Replacements in a nanobody against DNA topoisomerase I

The target was DNA topoisomerase I from Candidatus Bathyarchaeota, possibly a single domain of it.

Target sequence: MSEKGSKSNPSGKCEICSRESINKYCELHEKAYKIIVRKYDDWRNALGITWKEYLNEVARNPYTGSWAREVAEHLMKSEG

Starting nanobody, numbered sequentially along the chain: QVQLVESGGGLVQAGGSLRLSCAASGFTLGTYYVAWFRRAPGKEREFVAAINWILGSTFYTDSVKGRFTISRDHAKNTVSLQMNSLRPEDTAVYYCAAIDLSIDADPYKVYWGQGTRVTVSA

In silico complex, binder last:
């Protein structure tokens, strides 16, 4: 979960919004993704919840920003 | 001034029940998780259960699943922990905590109550 630095992106498009992207995600979705991954450490340390439970909490929270919500929803679909 | 006040602790025989309450004052719980932690003699504080104040989602450590139930009451601004089928290993000081885990809280903050003692005799 820690390294998301791949520069390979055969479609040339963000997996979440289909805008053109050098990376797997466009700039705003990539920024949100990095924040989501980093913040999970806090949630695990505080509550002991799993990655899947965490993503669901992020996606359901009405105060989650749209970029972060879209990343969380995408990850839940692709990661189970 | 943020305050959490626990109540409901006491002495109970194994197999019995207790209900803990945590009253919050001085702030709106909003997007906070309200959680119970416990510290047994000679051990580190450990997570017991949590509830999201708005969403109502709940989480439990494995050893209490099916025996403990966490709930919230928006009107009273309280969170309760119903503890059934108590065992001697549940003996601990139980702490209420309010935890701001929002993405903007870095580092995240925890507000602790003073604790309430639960003793479960064999």
């Amino acid at each position: 979960m820690s390294e998301k630095g791949s520069k390979s992106n055969p479609s040339g498009k963000c997996e979440i919004c289909s805008r053109e992207s050098i990376n797997k995600y466009c700039e705003l979705h990539e920024k949100a993704y990095k924040i989501i991954v980093r913040k999970y450490d806090d949630w695990r340390n505080a509550l002991g919840i799993t990655w899947k439970e965490y993503l669901n909490e992020v996606a359901r929270n009405p105060y989650t920003g749209s970029w972060a919500r879209e990343v969380a929803e995408h990850l839940m679909k692709s990661e189970g | 001034q943020v305050q959490l006040v626990e109540s409901g602790g006491g002495l109970v025989q194994a197999g019995g029940s207790l209900r803990l309450s945590c009253a919050a004052s001085g702030f709106t719980l909003g997007t906070y998780y309200v959680a119970w932690f416990r510290r047994a003699p000679g051990k580190e504080r450990e997570f017991v259960a949590a509830i999201n104040w708005i969403l109502g989602s709940t989480f439990y450590t494995d050893s209490v699943k099916g025996r403990f139930t966490i709930s919230r009451d928006h009107a009273k601004n309280t969170v309760s922990l119903q503890m059934n089928s108590l065992r001697p290993e549940d003996t601990a000081v139980y702490y209420c905590a309010a935890i701001d885990l929002s993405i903007d809280a870095d580092p995240y903050k925890v507000y602790w109550g003073q604790g309430t003692r639960v003793t479960v005799s064999a």

All structures and binding effects described here were predicted rather than measured.

Variant 1. Y108F removed the hydroxyl from the binder's Tyr108, a CDR3 residue that lay against target Asp42 and Ala46. The predicted interface was worse than that of the starting design, which was kept. The variant could not be placed reliably, but since phenylalanine retains the ring, the hydroxyl probably mattered.

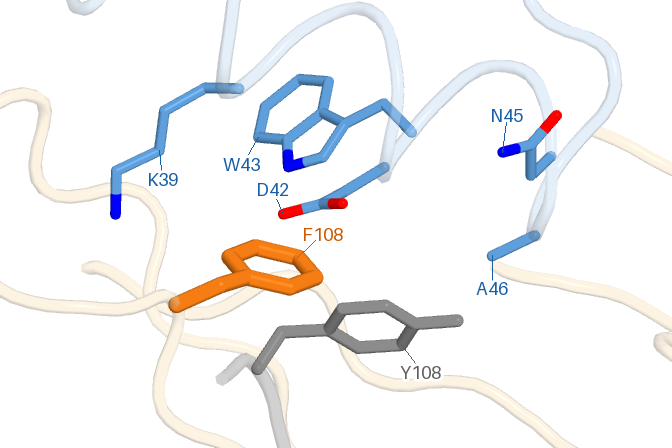
Y108F near target Asp42 and Ala46, with the old side chain in gray, the new one in orange and target residues in blue. Each close-up shows one of several predicted models, with close polar atoms joined by dashes; the text goes by what most predictions agree on, which may be fewer bonds.

Variant 2. L101Y changed a CDR3 leucine that touched target Asp42, Trp43, Ala46 and Leu47 and made a backbone hydrogen bond to Trp43. Modelled binding was weaker than for the starting design, so leucine stayed. No trustworthy pose emerged, though a tyrosine may simply have been too large for this spot on the target helix.

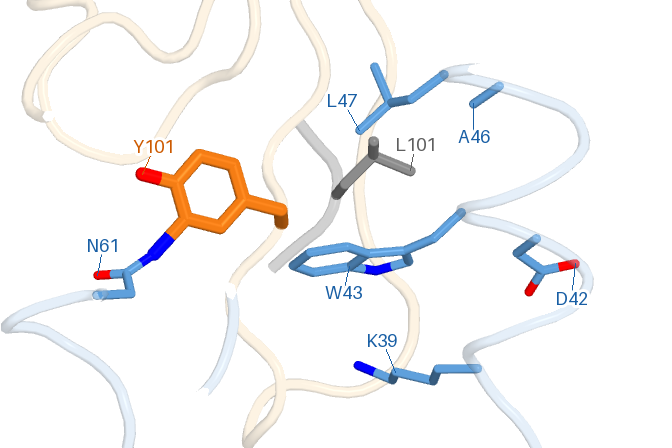
L101Y among target Asp42, Trp43, Ala46 and Leu47.

Variant 3. S57I replaced the binder's Ser57 in CDR2, which was hydrogen-bonded to the target's Glu57. The variant lost a great deal of predicted affinity and was dropped. Its position on the target was uncertain, but an isoleucine side chain cannot donate a hydrogen bond, and the carboxylate presumably lost a partner.

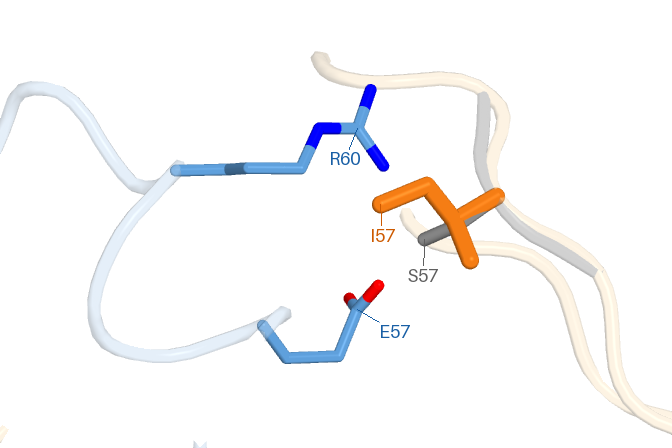
S57I laid onto the earlier design's pose, beside target Glu57 and Arg60.

Variant 4. L55H and F59W came together in CDR2, where Leu55 rested on target Arg60 and Asn61, and Phe59 on target Ile49, Glu53 and Glu57. The computed verdict was reduced binding, and neither was kept. With no dependable model of the complex, I could not say whether the more polar histidine, the larger tryptophan or both were responsible.

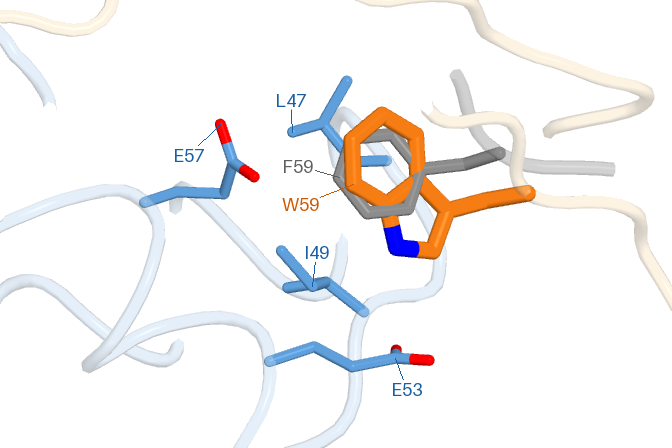
F59W with target Leu47, Ile49, Glu53 and Glu57.

Variant 5. A50I enlarged a CDR2 alanine that only grazed target Leu47, while Y108N removed the CDR3 ring lying on target Asp42 and Ala46. The nanobody ended up binding far worse in the prediction, and the starting design stood. The new contacts could not be established. Crowding at position 50 and lost packing at 108 were both plausible, but the pair did not separate them.

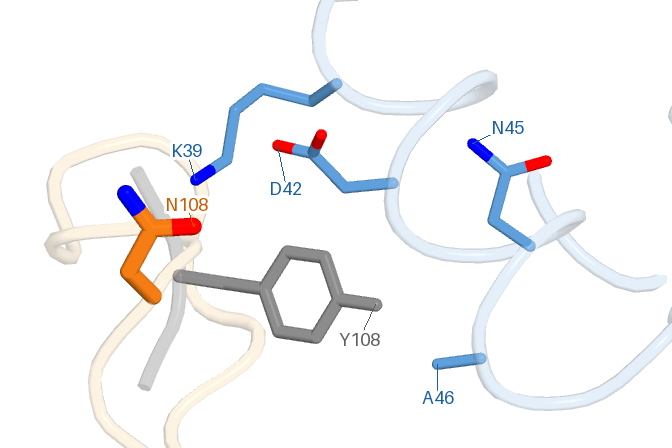
Y108N with target Lys39, Asp42, Asn45 and Ala46.

Variant 6. N52F put an aromatic ring in place of CDR2 Asn52, which had only marginal contact with target Glu57. According to the prediction, it made the binder far worse at holding the target, and it was discarded. No convincing pose was found. A large nonpolar group may have been hard to accommodate so near the carboxylate.

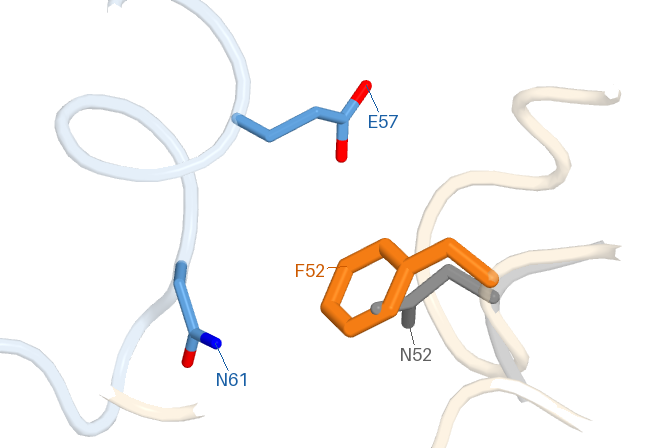
N52F beside target Glu57 and Asn61.

Variant 7. T31I changed a CDR1 threonine that touched target Tyr63, and L55I changed the CDR2 leucine on target Arg60 and Asn61. The predicted interface was better than that of the starting design, and both replacements were carried forward. Ile31 now met target Trp43 and Asn61, while Ile55 kept Arg60. Elsewhere, binder Leu29, Ile54 and Ile103 gained contacts with target Tyr63, Pro62 and Trp43, respectively. Broader nonpolar packing probably explained the gain, although neither replacement could be credited alone.

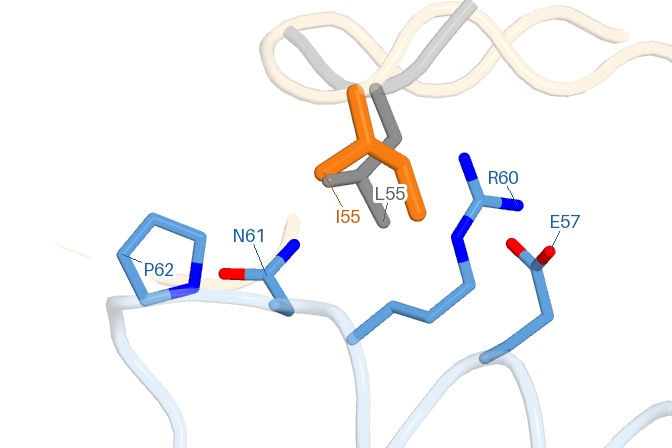
L55I with target Glu57, Arg60, Asn61 and Pro62.

Variant 8. I103D introduced a carboxylate at CDR3 Ile103, which by then sat among target Lys39, Trp43, Tyr54 and Val58. Computed binding was far weaker than for the best design so far, so isoleucine stayed. The variant had no reliable pose, but burying a charge in this largely hydrophobic patch would be costly, even with a lysine nearby.

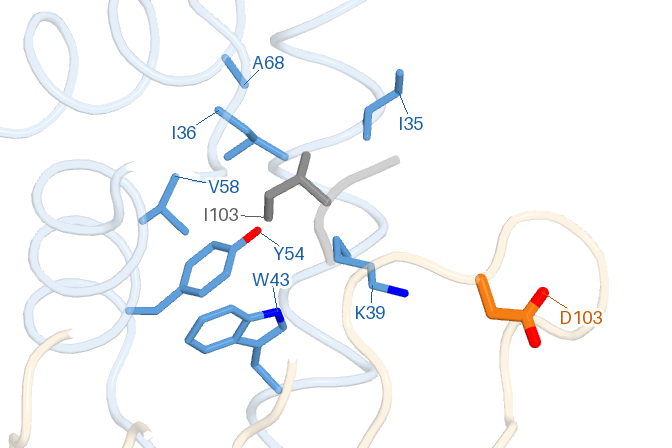
I103D laid onto the earlier design's pose, among target Lys39, Trp43, Tyr54 and Val58.

Variant 9. I55Y replaced the CDR2 isoleucine resting on target Arg60. Predicted affinity fell sharply, and the variant was set aside. Tyr55 kept that contact and added a hydrogen bond to target Glu57, while binder Phe37 and Ile103 picked up target Ala46 and Ile36, respectively. However, binder Ile31 lost target Trp43 and Asn61, and binder Leu101 lost target Asp42. Accommodating the ring seemed to cost more packing than the new contacts repaid.

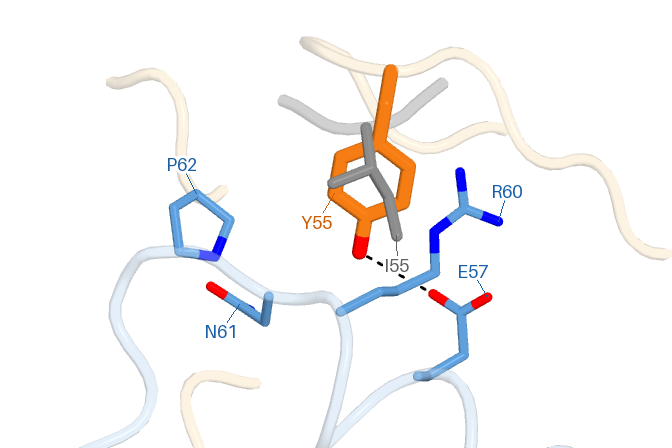
I55Y beside target Glu57 and Arg60.

Variant 10. N52R and S57K placed two positive charges in CDR2, where Asn52 brushed target Glu57 and Asn61, and Ser57 hydrogen-bonded to that same glutamate. The modelled verdict was greatly reduced binding, and both were dropped. No settled arrangement emerged. The charges would complement the glutamate, but these long side chains may not have fitted where short ones had.

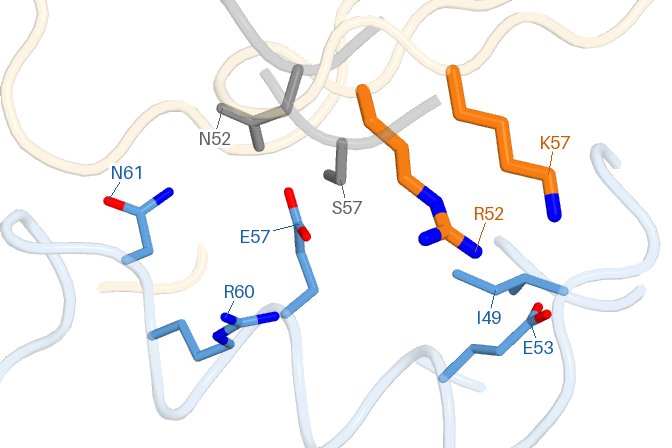
N52R and S57K with target Glu53, Glu57, Arg60 and Asn61.

Variant 11. L29N exchanged the CDR1 leucine lying against target Tyr63 for a polar residue of similar size. The nanobody ended up with better predicted binding, and this became the best design so far. Asn29 still lay against Tyr63, so the contacts did not explain the gain. An amide might simply have been more comfortable if the position was partly exposed to water.

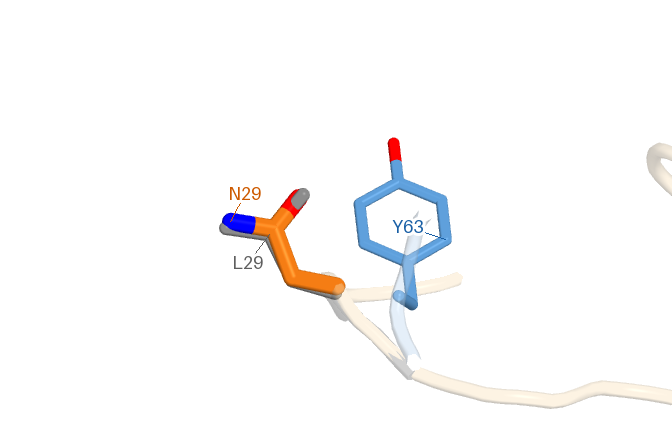
L29N beside target Tyr63.

Variant 12. Y33M replaced a CDR1 tyrosine that both leaned on target Trp43 and Leu47 and hydrogen-bonded to target Glu57. The prediction made this binder much worse at holding the target, so tyrosine was retained. Met33 kept the nonpolar contacts without the hydrogen bond. Binder Asn52 bonded to Glu57 instead, Leu101 lost target Ala46, and Ile103 traded target Val58 for Ile35. Hydrophobic contact alone apparently could not substitute for a rigid ring carrying a hydroxyl.

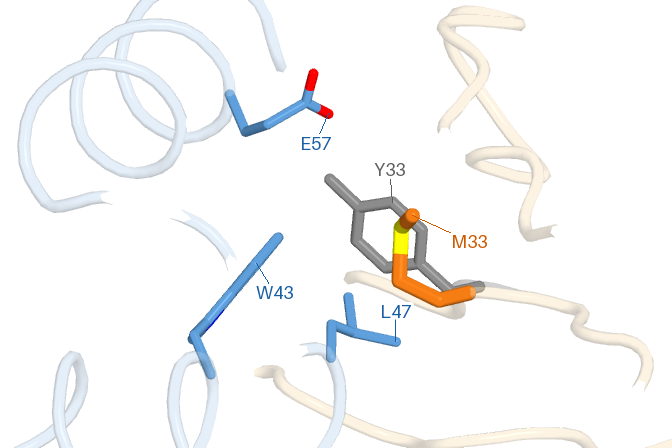
Y33M with target Trp43, Leu47 and Glu57.

Variant 13. N52L changed the CDR2 asparagine at the fringe of target Glu57 and Asn61. The computed interface was far worse than that of the best design so far, and asparagine stayed. The complex could not be modelled with confidence. Because leucine is fairly close to asparagine in size, the result suggested that polarity or precise shape mattered here.

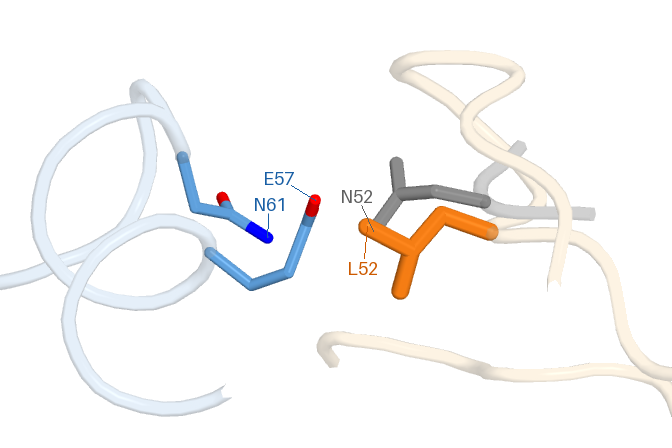
N52L beside target Glu57 and Asn61.

Variant 14. L101I moved the branch point of the CDR3 leucine that contacted target Asp42, Trp43, Ala46 and Leu47. Predicted binding was much weaker, and the replacement was not kept. Ile101 touched only Asp42 and Trp43 and no longer made the backbone hydrogen bond to Trp43, while neighbouring Ser102 lost its backbone bond to target Lys39. Binder Tyr33 and Asn52 gained contacts with target Glu57, and Phe59 with target Glu53. Together with L101Y, this suggested a site fitted closely to leucine's shape.

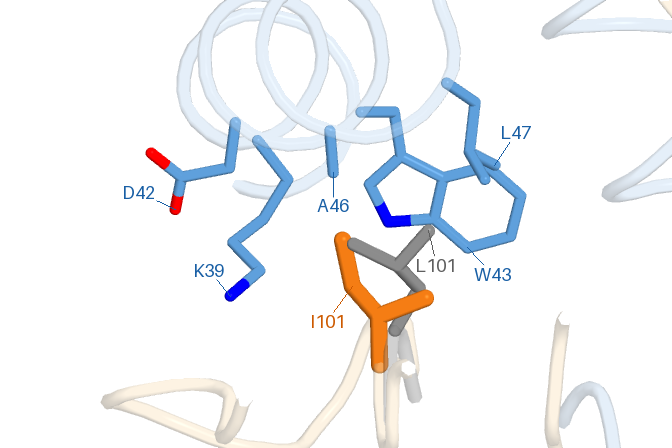
L101I among target Lys39, Asp42, Trp43, Ala46 and Leu47.

Variant 15. N52R, this time alone, replaced the CDR2 asparagine that lightly touched target Glu57 and Asn61. The variant lost much of its predicted affinity and was dropped. Again there was no credible pose. Aromatic, aliphatic and basic side chains had now all fared badly here, so the small amide may have supported the loop's conformation or fitted a tight space.

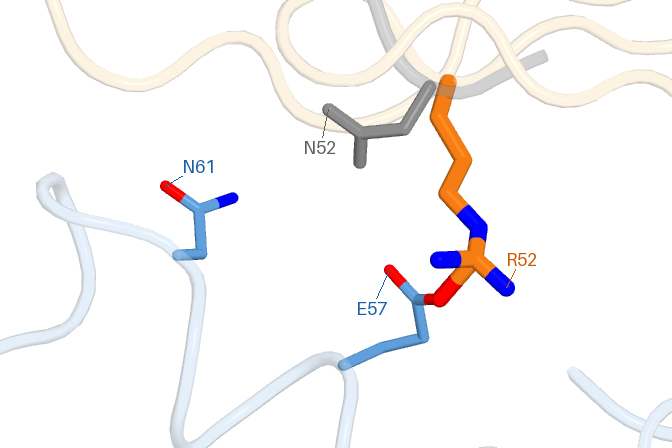
N52R beside target Glu57 and Asn61.

Variant 16. A105R lengthened a CDR3 alanine whose backbone hydrogen-bonded to target Lys39. The computed verdict was improved binding, and Arg105 was carried forward. The backbone bond persisted, while binder Ile103 gained packing against Lys39 and binder Asp106 formed a salt bridge with it. The arginine side chain had no target partner of its own, so it probably acted indirectly, by settling the loop around that lysine.

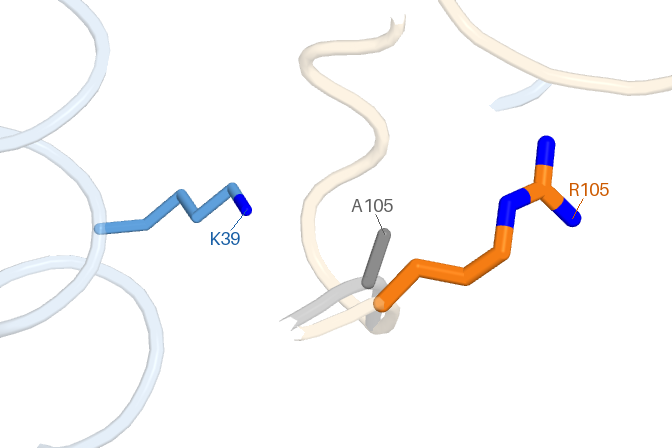
A105R beside target Lys39.

Variant 17. R105W replaced that arginine, which held target Lys39 through its backbone alone. According to the prediction, the binder became far worse at holding the target, so arginine stayed. Trp105 made the same backbone bond, and the contacts offered no explanation. A bulky aromatic group may have suited the loop less well than alanine or arginine.

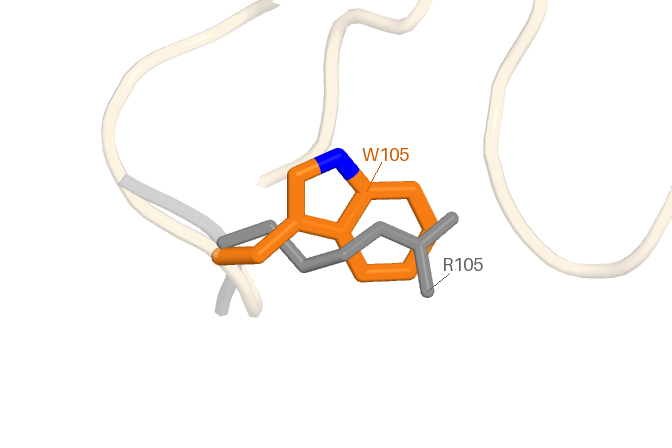
R105W, with no target residue close enough to be drawn.

Variant 18. G30L changed a CDR1 glycine that skimmed target Tyr63, and Y108R changed the CDR3 tyrosine on target Asp42 and Ala46. The predicted interface was worse than that of the best design so far, and neither was kept. Neither new residue held a lasting target contact. Binder Tyr33 gained interactions with target Trp43 and Glu57, and framework Phe47 with target Leu47. However, binder Asn29 lost its packing on Tyr63, Ile31 came off Trp43, and Leu101 lost its backbone bond to Trp43. Either replacement could have caused this apparent shift.

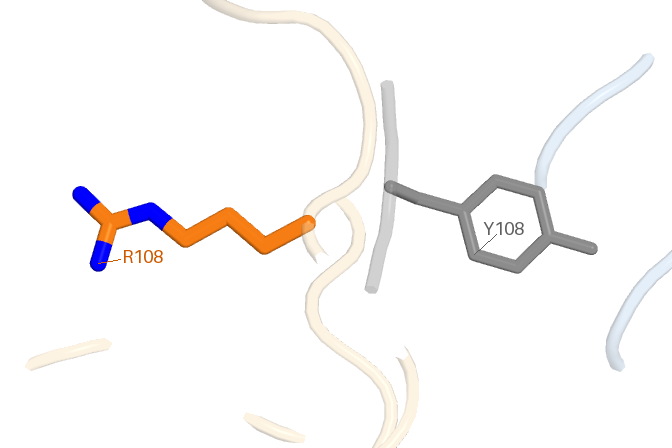
Y108R with the old binder laid onto the new pose and no target residue close enough to be drawn.

Variant 19. Y33H put a smaller ring in place of the CDR1 tyrosine that spanned target Trp43, Leu47 and Glu57. The nanobody ended up with far worse modelled binding, and tyrosine stayed. His33 still touched Trp43 and Leu47 but made no hydrogen bond to Glu57. As with methionine, that missing bond was the likely cause, histidine probably being too short to reach.

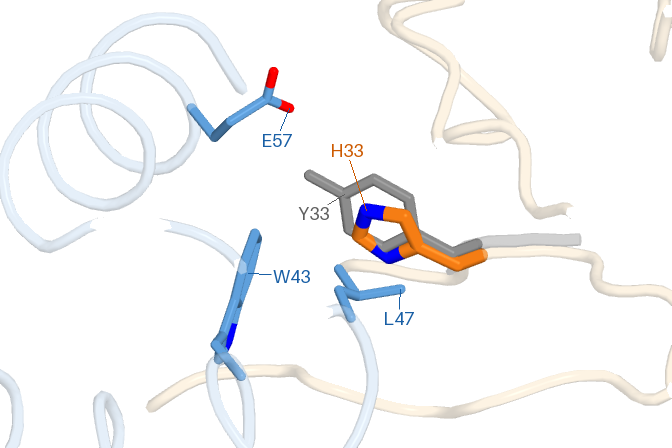
Y33H with target Trp43, Leu47 and Glu57.

The best design overall carried L29N, T31I, L55I and A105R. It was predicted to bind far better than the starting nanobody, and its interface was modelled with confidence.

Final sequence: QVQLVESGGGLVQAGGSLRLSCAASGFTNGIYYVAWFRRAPGKEREFVAAINWIIGSTFYTDSVKGRFTISRDHAKNTVSLQMNSLRPEDTAVYYCAAIDLSIDRDPYKVYWGQGTRVTVSA

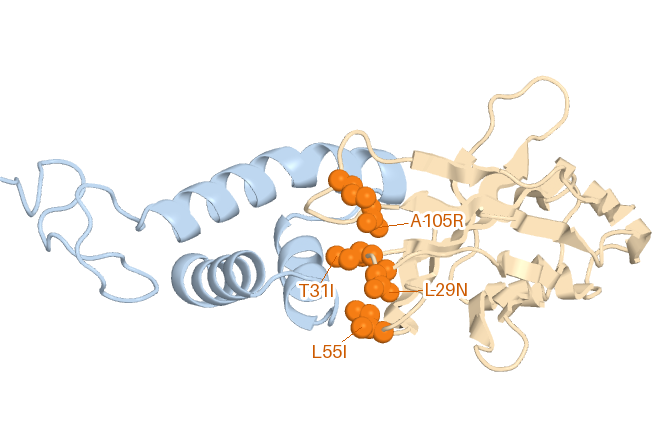
The whole final complex, with the target in pale blue, the binder in pale orange and the side chains that differ from the start as orange spheres.

Taken together, the predictions favored closely fitted nonpolar side chains around target Trp43. The binder supplied leucine at 101, where even its isomer did poorly, and isoleucines at 103 and 31. Tyrosine at 33 linked that patch to target Glu57, which also took a hydrogen bond from the binder's small, polar Ser57. Nearby, asparagine was preferred at binder position 52 despite its slight contact.

Around this core, the favored design had binder Ile54 and Ile55 along the target stretch from Arg60 to Tyr63, and Asn29 against Tyr63, with a hydrogen bond in the final model. Binder Phe59 covered target Ile49 and Glu57, and Tyr108 lay on target Asp42 and Ala46. Arginine was preferred at binder position 105, in a loop that held target Lys39 through backbone bonds and paired Asp106 with target Arg38 and Lys39.

The predictions argued against a negative charge at binder position 103, tyrosine at 55 or 101, tryptophan at 105, hydrophobic or long basic residues at 52, isoleucine at 57, and giving up the tyrosine at 33 or 108. Variants that gained new contacts while loosening those of Ile31, Tyr33 or Leu101 were consistently predicted to bind worse.